# Minibinder variants against a bacterial RidA family protein

The target is a bacterial RidA family protein.

Target sequence: MNKAHNPPAIAQPIGGTYSHGLEVPANARTLYIAGQVGLAPDGKLGATLEDQAEQAWRNIEAILASASMAPTDLVKIVTYVIDPRYIQGAREVRARHLGTHRPASTLVVISGLADPKMLIEIEGVAAKA

Starting binder: MERYYQIKFPDSFGDEIVMGVYPAEEVEKMSREDLKKIFEKFKELSGIDYTEEEFEQLELEEI

Structure prediction before any mutation:
């Protein structure tokens, strides 16, 4: 089990819905997940933020499964969106894939990705004992 | 060497939100009122009703 760390010396997570830090056991194996965009295996890119986010999460789940891991093994994620208008949709898709699991999470609004049609990219770190 | 800051805050939905990366000389000239204008624009664009508490937790981190 990963251990949450929310020290009182810093602001507590607003609403209690995430952790500032997750500690992994010393015997855990670590998987670094390269940023996933909304490209399907056939190279198709969805037209909407929701379609691209859904595909990015399916890609992440496939990577986790190849390492015999699950989304509950994610300890850190970073979500990049190209516009603040995409934040709500990105989080709604994420919630469907993570359920009640709360990795350490950063969301960054950036000016663009490698292809101007790409709206979102998600990277992560997983750990499993 | 170009210097930059992130402007960020923890939100109630489980993310550390990085609103953007800004040139240091712009950030170092900002008043609290300038930051509030940026935050209110971000709130408007995102459609998320971020609170005064979240604004009060803004951090300016040089990167």
């Amino acid at each position: 089990m990963n251990k949450a760390h929310n020290p009182p010396a810093i602001a507590q997570p607003i609403g209690g819905t995430y952790s500032h830090g997750l500690e992994v056991p010393a015997n855990a194996r670590t998987l670094y997940i390269a940023g996933q965009v909304g490209l399907a295996p056939d190279g198709k890119l969805g037209a909407t933020l929701e379609d691209q986010a859904e595909q990015a999460w399916r890609n992440i789940e496939a990577i986790l499964a190849s390492a015999s891991m699950a989304p509950t093994d994610l300890v850190k994620i970073v979500t990049y969106v190209i516009d603040p208008r995409y934040i709500q949709g990105a989080r709604e898709v994420r919630a469907r894939h993570l359920g009640t699991h709360r990795p350490a999470s950063t969301l960054v609004v950036i000016s663009g990705l490698a292809d101007p049609k790409m709206l979102i990219e998600i990277e992560g770190v997983a750990a499993k004992a | 060497m170009e210097r930059y800051y992130q402007i960020k805050f923890p939100d109630s939905f489980g993310d550390e939100i990085v609103m953007g990366v800004y040139p240091a000389e712009e950030v170092e000239k900002m008043s609290r009122e300038d930051l509030k204008k940026i935050f209110e624009k971000f709130k408007e664009l995102s459609g998320i009703d971020y609170t005064e508490e979240e604004f009060e937790q803004l951090e300016l981190e040089e990167i």

All structures and binding effects described here are computed, with none measured.

## Helix 2 and the following loop

With L45E+S46M, in the binder's second helix, the modelled interface deteriorates. Neither this variant nor the start docks convincingly, so contacts cannot explain the difference. The start remains the reference, the design to beat.

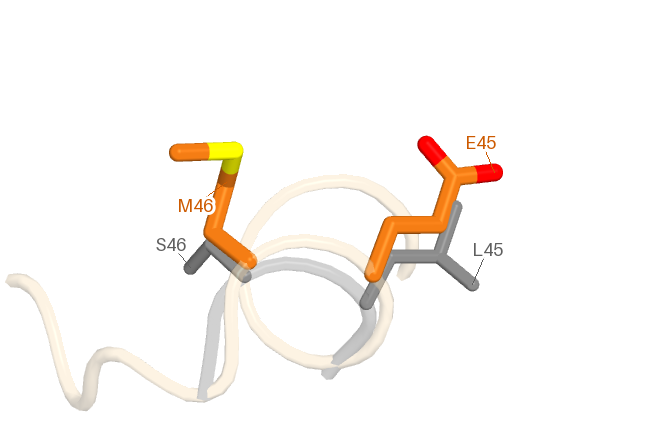
L45E+S46M, with the old binder overlaid on the new pose, old side chains gray and new ones orange; target residues, blue in other close-ups, are too distant to draw. Here and below, any dashes link polar atoms that lie close in one sampled model; the description keeps to bonds found in a majority of the models.

S46A+Y50W improves the modelled interface and becomes the reference. A defined pose emerges, with binder Ala46 against target Pro84 and binder Trp50, in the following loop, grazing target Ile87 and Arg91. A small nonpolar side chain plausibly suits the proline ring, though either replacement could be responsible.

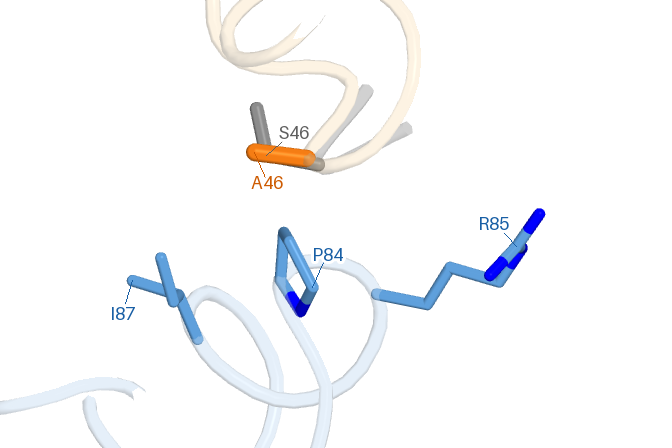
S46A beside target Pro84, Arg85 and Ile87.

## Strands 1 and 2

The modelled interface deteriorates sharply with P10W+D11E+E16T, and the pose becomes uncertain. In the reference, binder Pro10 brushes target Tyr18, and binder Asp11 forms a salt bridge with target Arg91. Binder Glu16 pairs its backbone with target Ser105 and Leu107, while hydrogen bonding to and resting against Thr106. Tryptophan's bulk or a displaced charge at position 11 might disturb this arrangement, but no replacement is isolated.

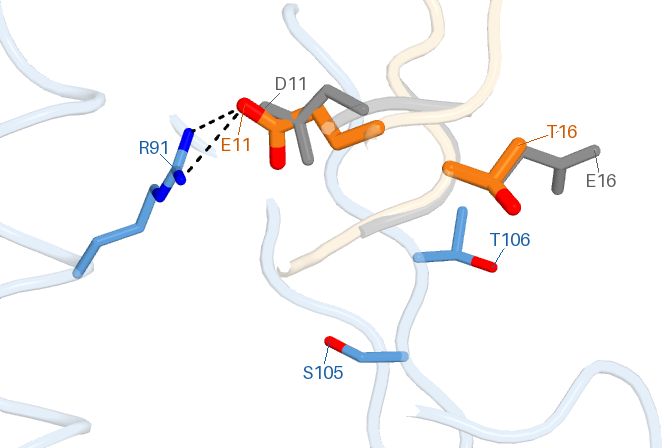
E16T and D11E near target Arg91, Ser105 and Thr106.

For D11E+S12W+E16Q, the modelled interface deteriorates greatly. Binder Ser12, in the loop between the strands, lies against target Ile14 and makes a backbone hydrogen bond to target Thr17. Tryptophan may not fit there, although the lengthened acid at 11 and the neutral amide at 16 could also explain the loss of a defined pose.

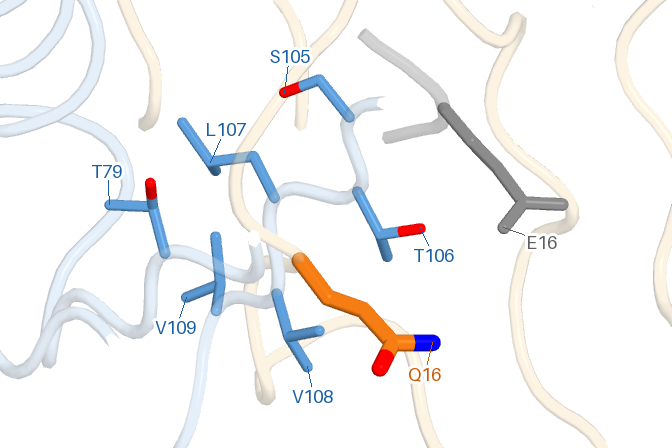
E16Q overlaid on the reference pose, with target Thr79 and Ser105 through Val109.

## Helices 2 and 3 and the binder's periphery

G14A+L45K+E53D makes the modelled interface deteriorate markedly. Docking becomes unreliable. In the reference, binder Gly14 in strand 2 skims target Thr17, Tyr18 and Ser105, binder Leu45 rests on target Pro84, and binder Glu53 in helix 3 just reaches target Ile14. Lysine puts a charge at a nonpolar contact and alanine restricts the backbone more than glycine, so several causes are plausible.

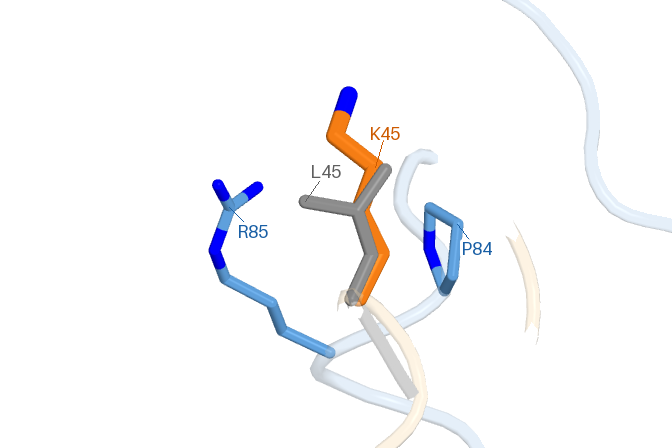
L45K overlaid on the reference pose, near target Pro84 and Arg85.

Under L45V+A46V+E53S, the modelled interface deteriorates severely, leaving no dependable pose. Both binder residues that cover target Pro84 here become valine, which branches near the backbone and favors helices less than leucine or alanine. Nonpolar character alone may be insufficient, though shortening binder Glu53 near target Ile14 could contribute too.

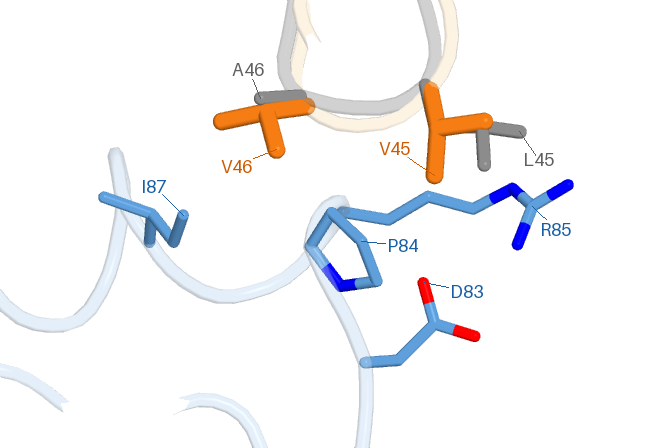
A46V and L45V overlaid on the reference pose, near target Asp83, Pro84, Arg85 and Ile87.

M1H, at the binder's N-terminus, improves the modelled interface and is carried into the reference. Neither methionine nor histidine keeps a consistent contact with the target, so the gain is unexplained.

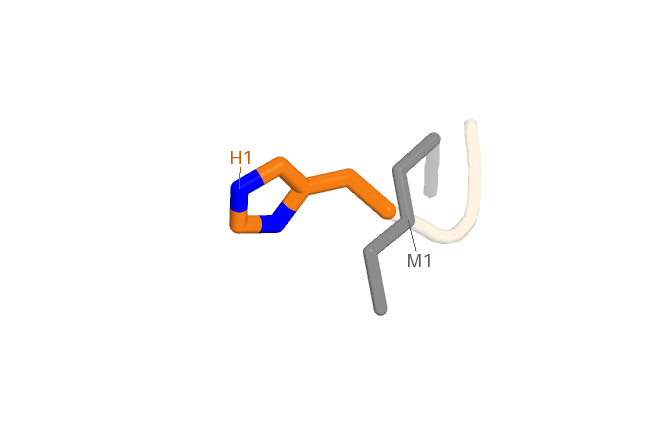
M1H, with no target residue near enough to draw.

## The paired strand and its neighbors

With D11E+V18I+I48L, the modelled interface deteriorates steeply. These replacements are chemically conservative, yet the pose is no longer credible. Binder Val18 normally pairs its backbone with target Leu107 and Val109 and leans on Val108, while binder Ile48, in the loop after helix 2, meets target Ile87. Exact shape may matter at these sites, but D11E also alters the residue bridging to target Arg91.

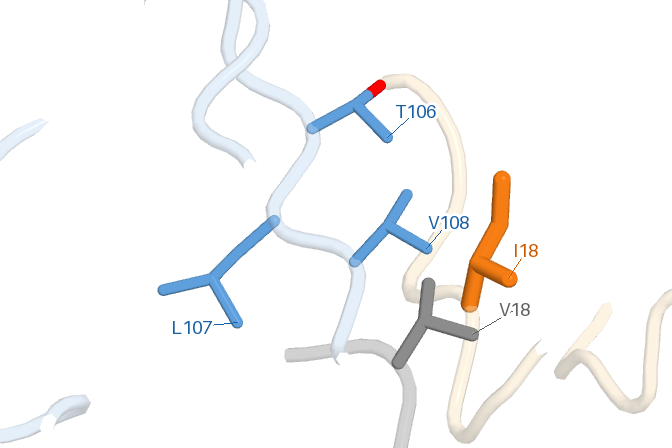
V18I beside target Thr106, Leu107 and Val108.

The modelled interface deteriorates heavily under I17Q+V18H. In the reference, binder Ile17 lies against target Leu107 and binder Val18 against target Val108. Both replacements put polar groups at these hydrophobic contacts and remove branched residues that favor strands, which may be why docking becomes uncertain.

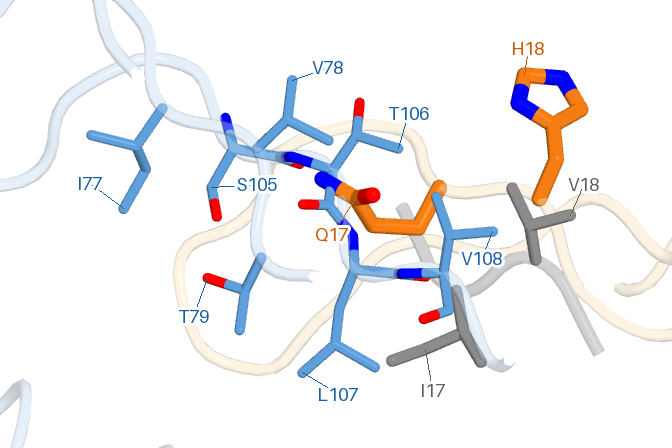
V18H and I17Q overlaid on the reference pose, with target Ile77 through Thr79 and Ser105 through Val108.

## Helix 3 and the strand edge

E54D causes the modelled interface to deteriorate. Binder Glu54 in helix 3 just reaches target Ile14, whereas aspartate makes no lasting contact. Binder Phe13 also loses its packing against target Arg91. Since the charge is unchanged, side-chain length or aspartate's weaker helix preference probably matters.

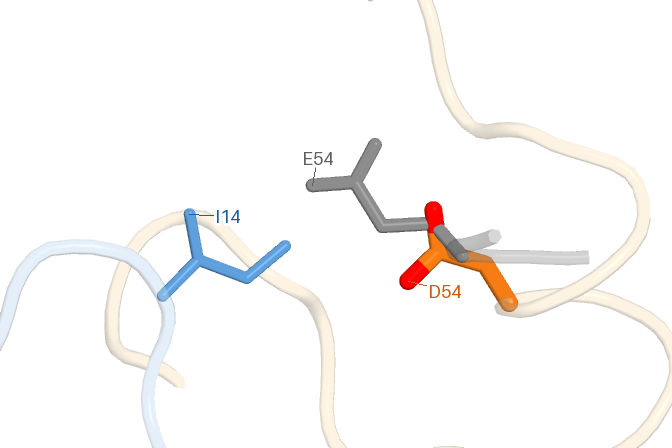
E54D near target Ile14.

E16T+Q57S improves the modelled interface, giving a new reference. Binder Thr16 keeps the backbone hydrogen bonds to target Ser105 and Leu107 but gives up glutamate's contacts with Thr106. In helix 3, binder Ser57 still grazes target Ile14 but no longer Ala11. Threonine's preference for strands may help, though the pair cannot be separated. E16T is evidently tolerated here, which shifts suspicion in P10W+D11E+E16T toward its companions.

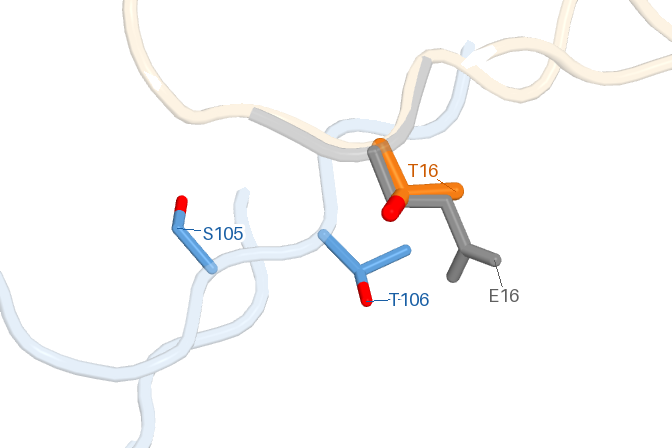
E16T beside target Ser105 and Thr106.

For D15P+E54I, the modelled interface deteriorates drastically, with no reliable pose. In the reference, binder Asp15 forms salt bridges with target Arg91 and Arg94, hydrogen bonds to Ser105 and contacts Leu107. Proline removes the charge and a backbone NH, and probably distorts the strand. Binder Glu54, by now resting on target Ile14, also changes, so proline cannot take all the blame.

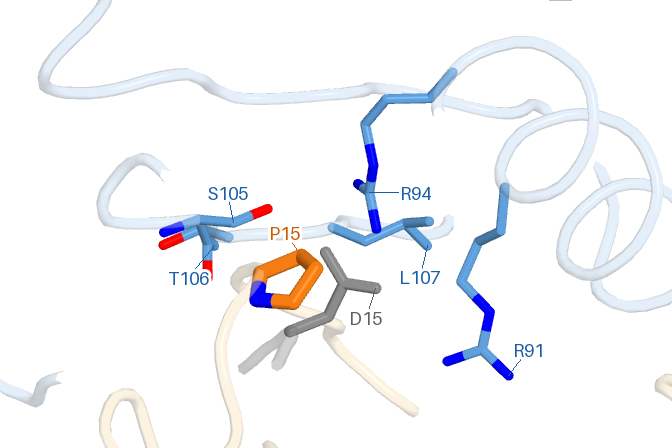
D15P overlaid on the reference pose, with target Arg91, Arg94, Ser105, Thr106 and Leu107.

With D11G alone, the modelled interface deteriorates sharply and the pose is lost. Glycine removes the binder's carboxylate that pairs with target Arg91 and loosens the backbone. Every variant containing D11E also fares badly, suggesting that aspartate's reach matters as well as its charge, although those variants carry other replacements.

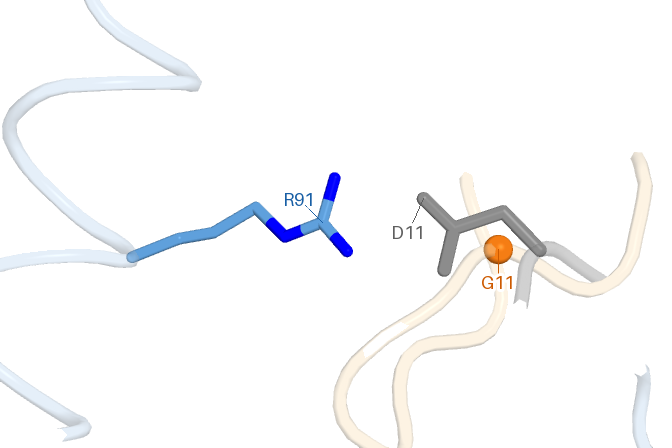
D11G near target Arg91.

## The patch around target Pro84

L45D+A46F makes the modelled interface deteriorate greatly. In the reference, both binder residues sit against target Pro84. The variant introduces a charge at one nonpolar contact and a large ring at the other, and either could account for its unsettled docking.

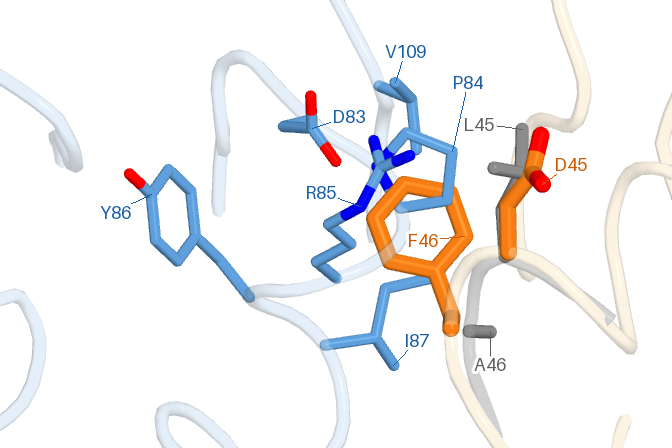
A46F and L45D overlaid on the reference pose, with target Asp83 through Ile87 and Val109.

The modelled interface deteriorates severely with F42S. Binder Phe42, in helix 2, spans target Pro84, Ile87 and Val109, linking the target's helix and strand surfaces. Small, polar serine cannot cover that patch. That this replacement alone leaves the pose uncertain suggests the ring is a hydrophobic anchor.

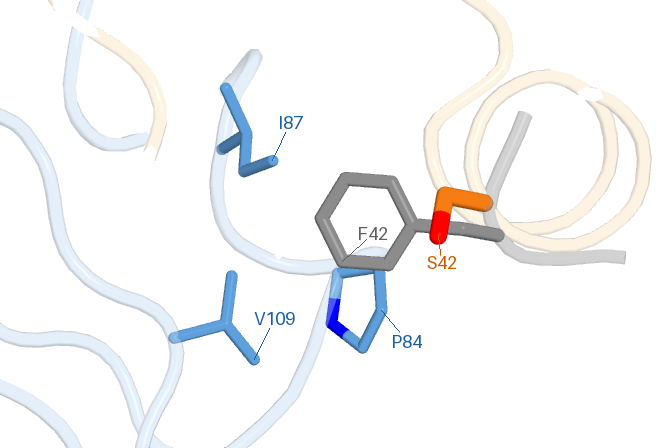
F42S near target Pro84, Ile87 and Val109.

## Outlying strand positions

P10A+V21S+L60P improves the modelled interface and becomes the reference. Binder Ala10 brushes target Ile14 and Tyr18 as proline did, while binder positions 21 and 60, in strands 2 and 3, make no persistent target contact before or after. Binder Asp15 loses its salt bridge to target Arg91, and binder Ile17 loosens from target Leu107. The contacts do not explain the gain.

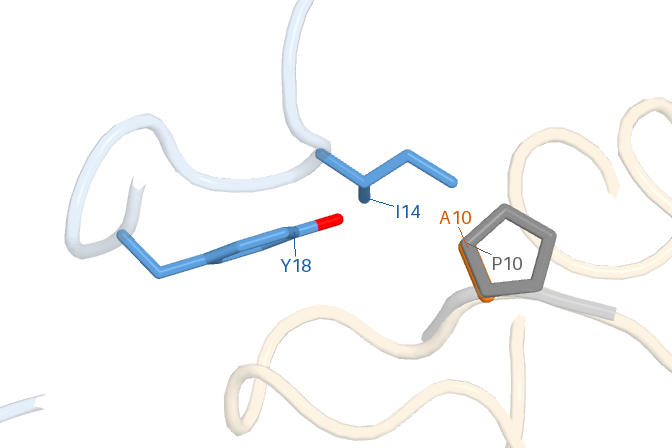
P10A near target Ile14 and Tyr18.

With Y4F+Q6E+I17V, the modelled interface is essentially unchanged, and the reference stays. Binder positions 4 and 6 in strand 1 have no stable target contacts in either form. Binder Val17 skims target Leu107 as isoleucine did, consistent with either branched hydrophobic residue serving there.

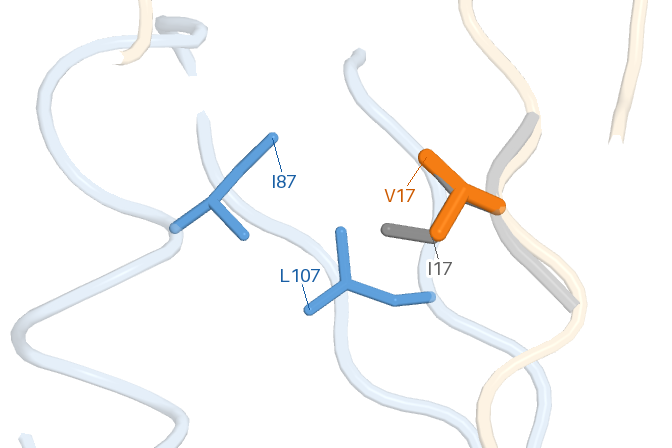
I17V near target Ile87 and Leu107.

## What this target wants from a binder

The best design carries M1H+P10A+E16T+V21S+S46A+Y50W+Q57S+L60P. Its modelled interface improves greatly over the start and is predicted with confidence.

Final binder: HERYYQIKFADSFGDTIVMGSYPAEEVEKMSREDLKKIFEKFKELAGIDWTEEEFESLEPEEI

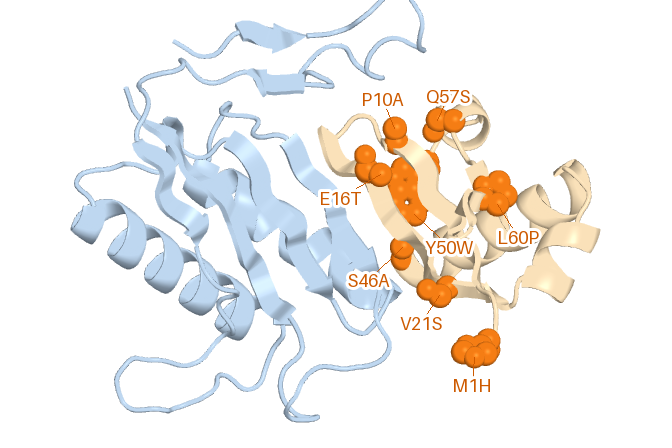
The final complex, with the target pale blue, the binder pale orange and side chains that differ from the start as orange spheres.

The predictions favor a binder strand that pairs with target Ser105, Leu107 and Val109 through the backbone of binder positions 16 and 18. Threonine suits 16, isoleucine or valine suits 17, and valine at 18 fits against target Val108.

They also favor short acidic side chains facing the target's arginines: binder Asp11 with Arg91, and binder Asp15 with Arg94 and Ser105. Nonpolar packing centers on the large ring of binder Phe42 over target Pro84, Ile87 and Val109. Binder Leu45 and the small Ala46 flank Pro84, binder Ile48 meets target Ile87, Gln88 and Arg91, and binder Phe13 rests on Arg91. Target Ile14 is covered by binder Ser12, Glu53 and Glu54.

The clearest changes to avoid, each computed in isolation, are removing the binder's Asp11 side chain, trading Phe42 for a small polar residue and shortening Glu54. Combined replacements argue more tentatively against glutamate at 11, tryptophan at 10 or 12, proline at 15, polar residues at 17 and 18, charge at 45 and bulk at 46.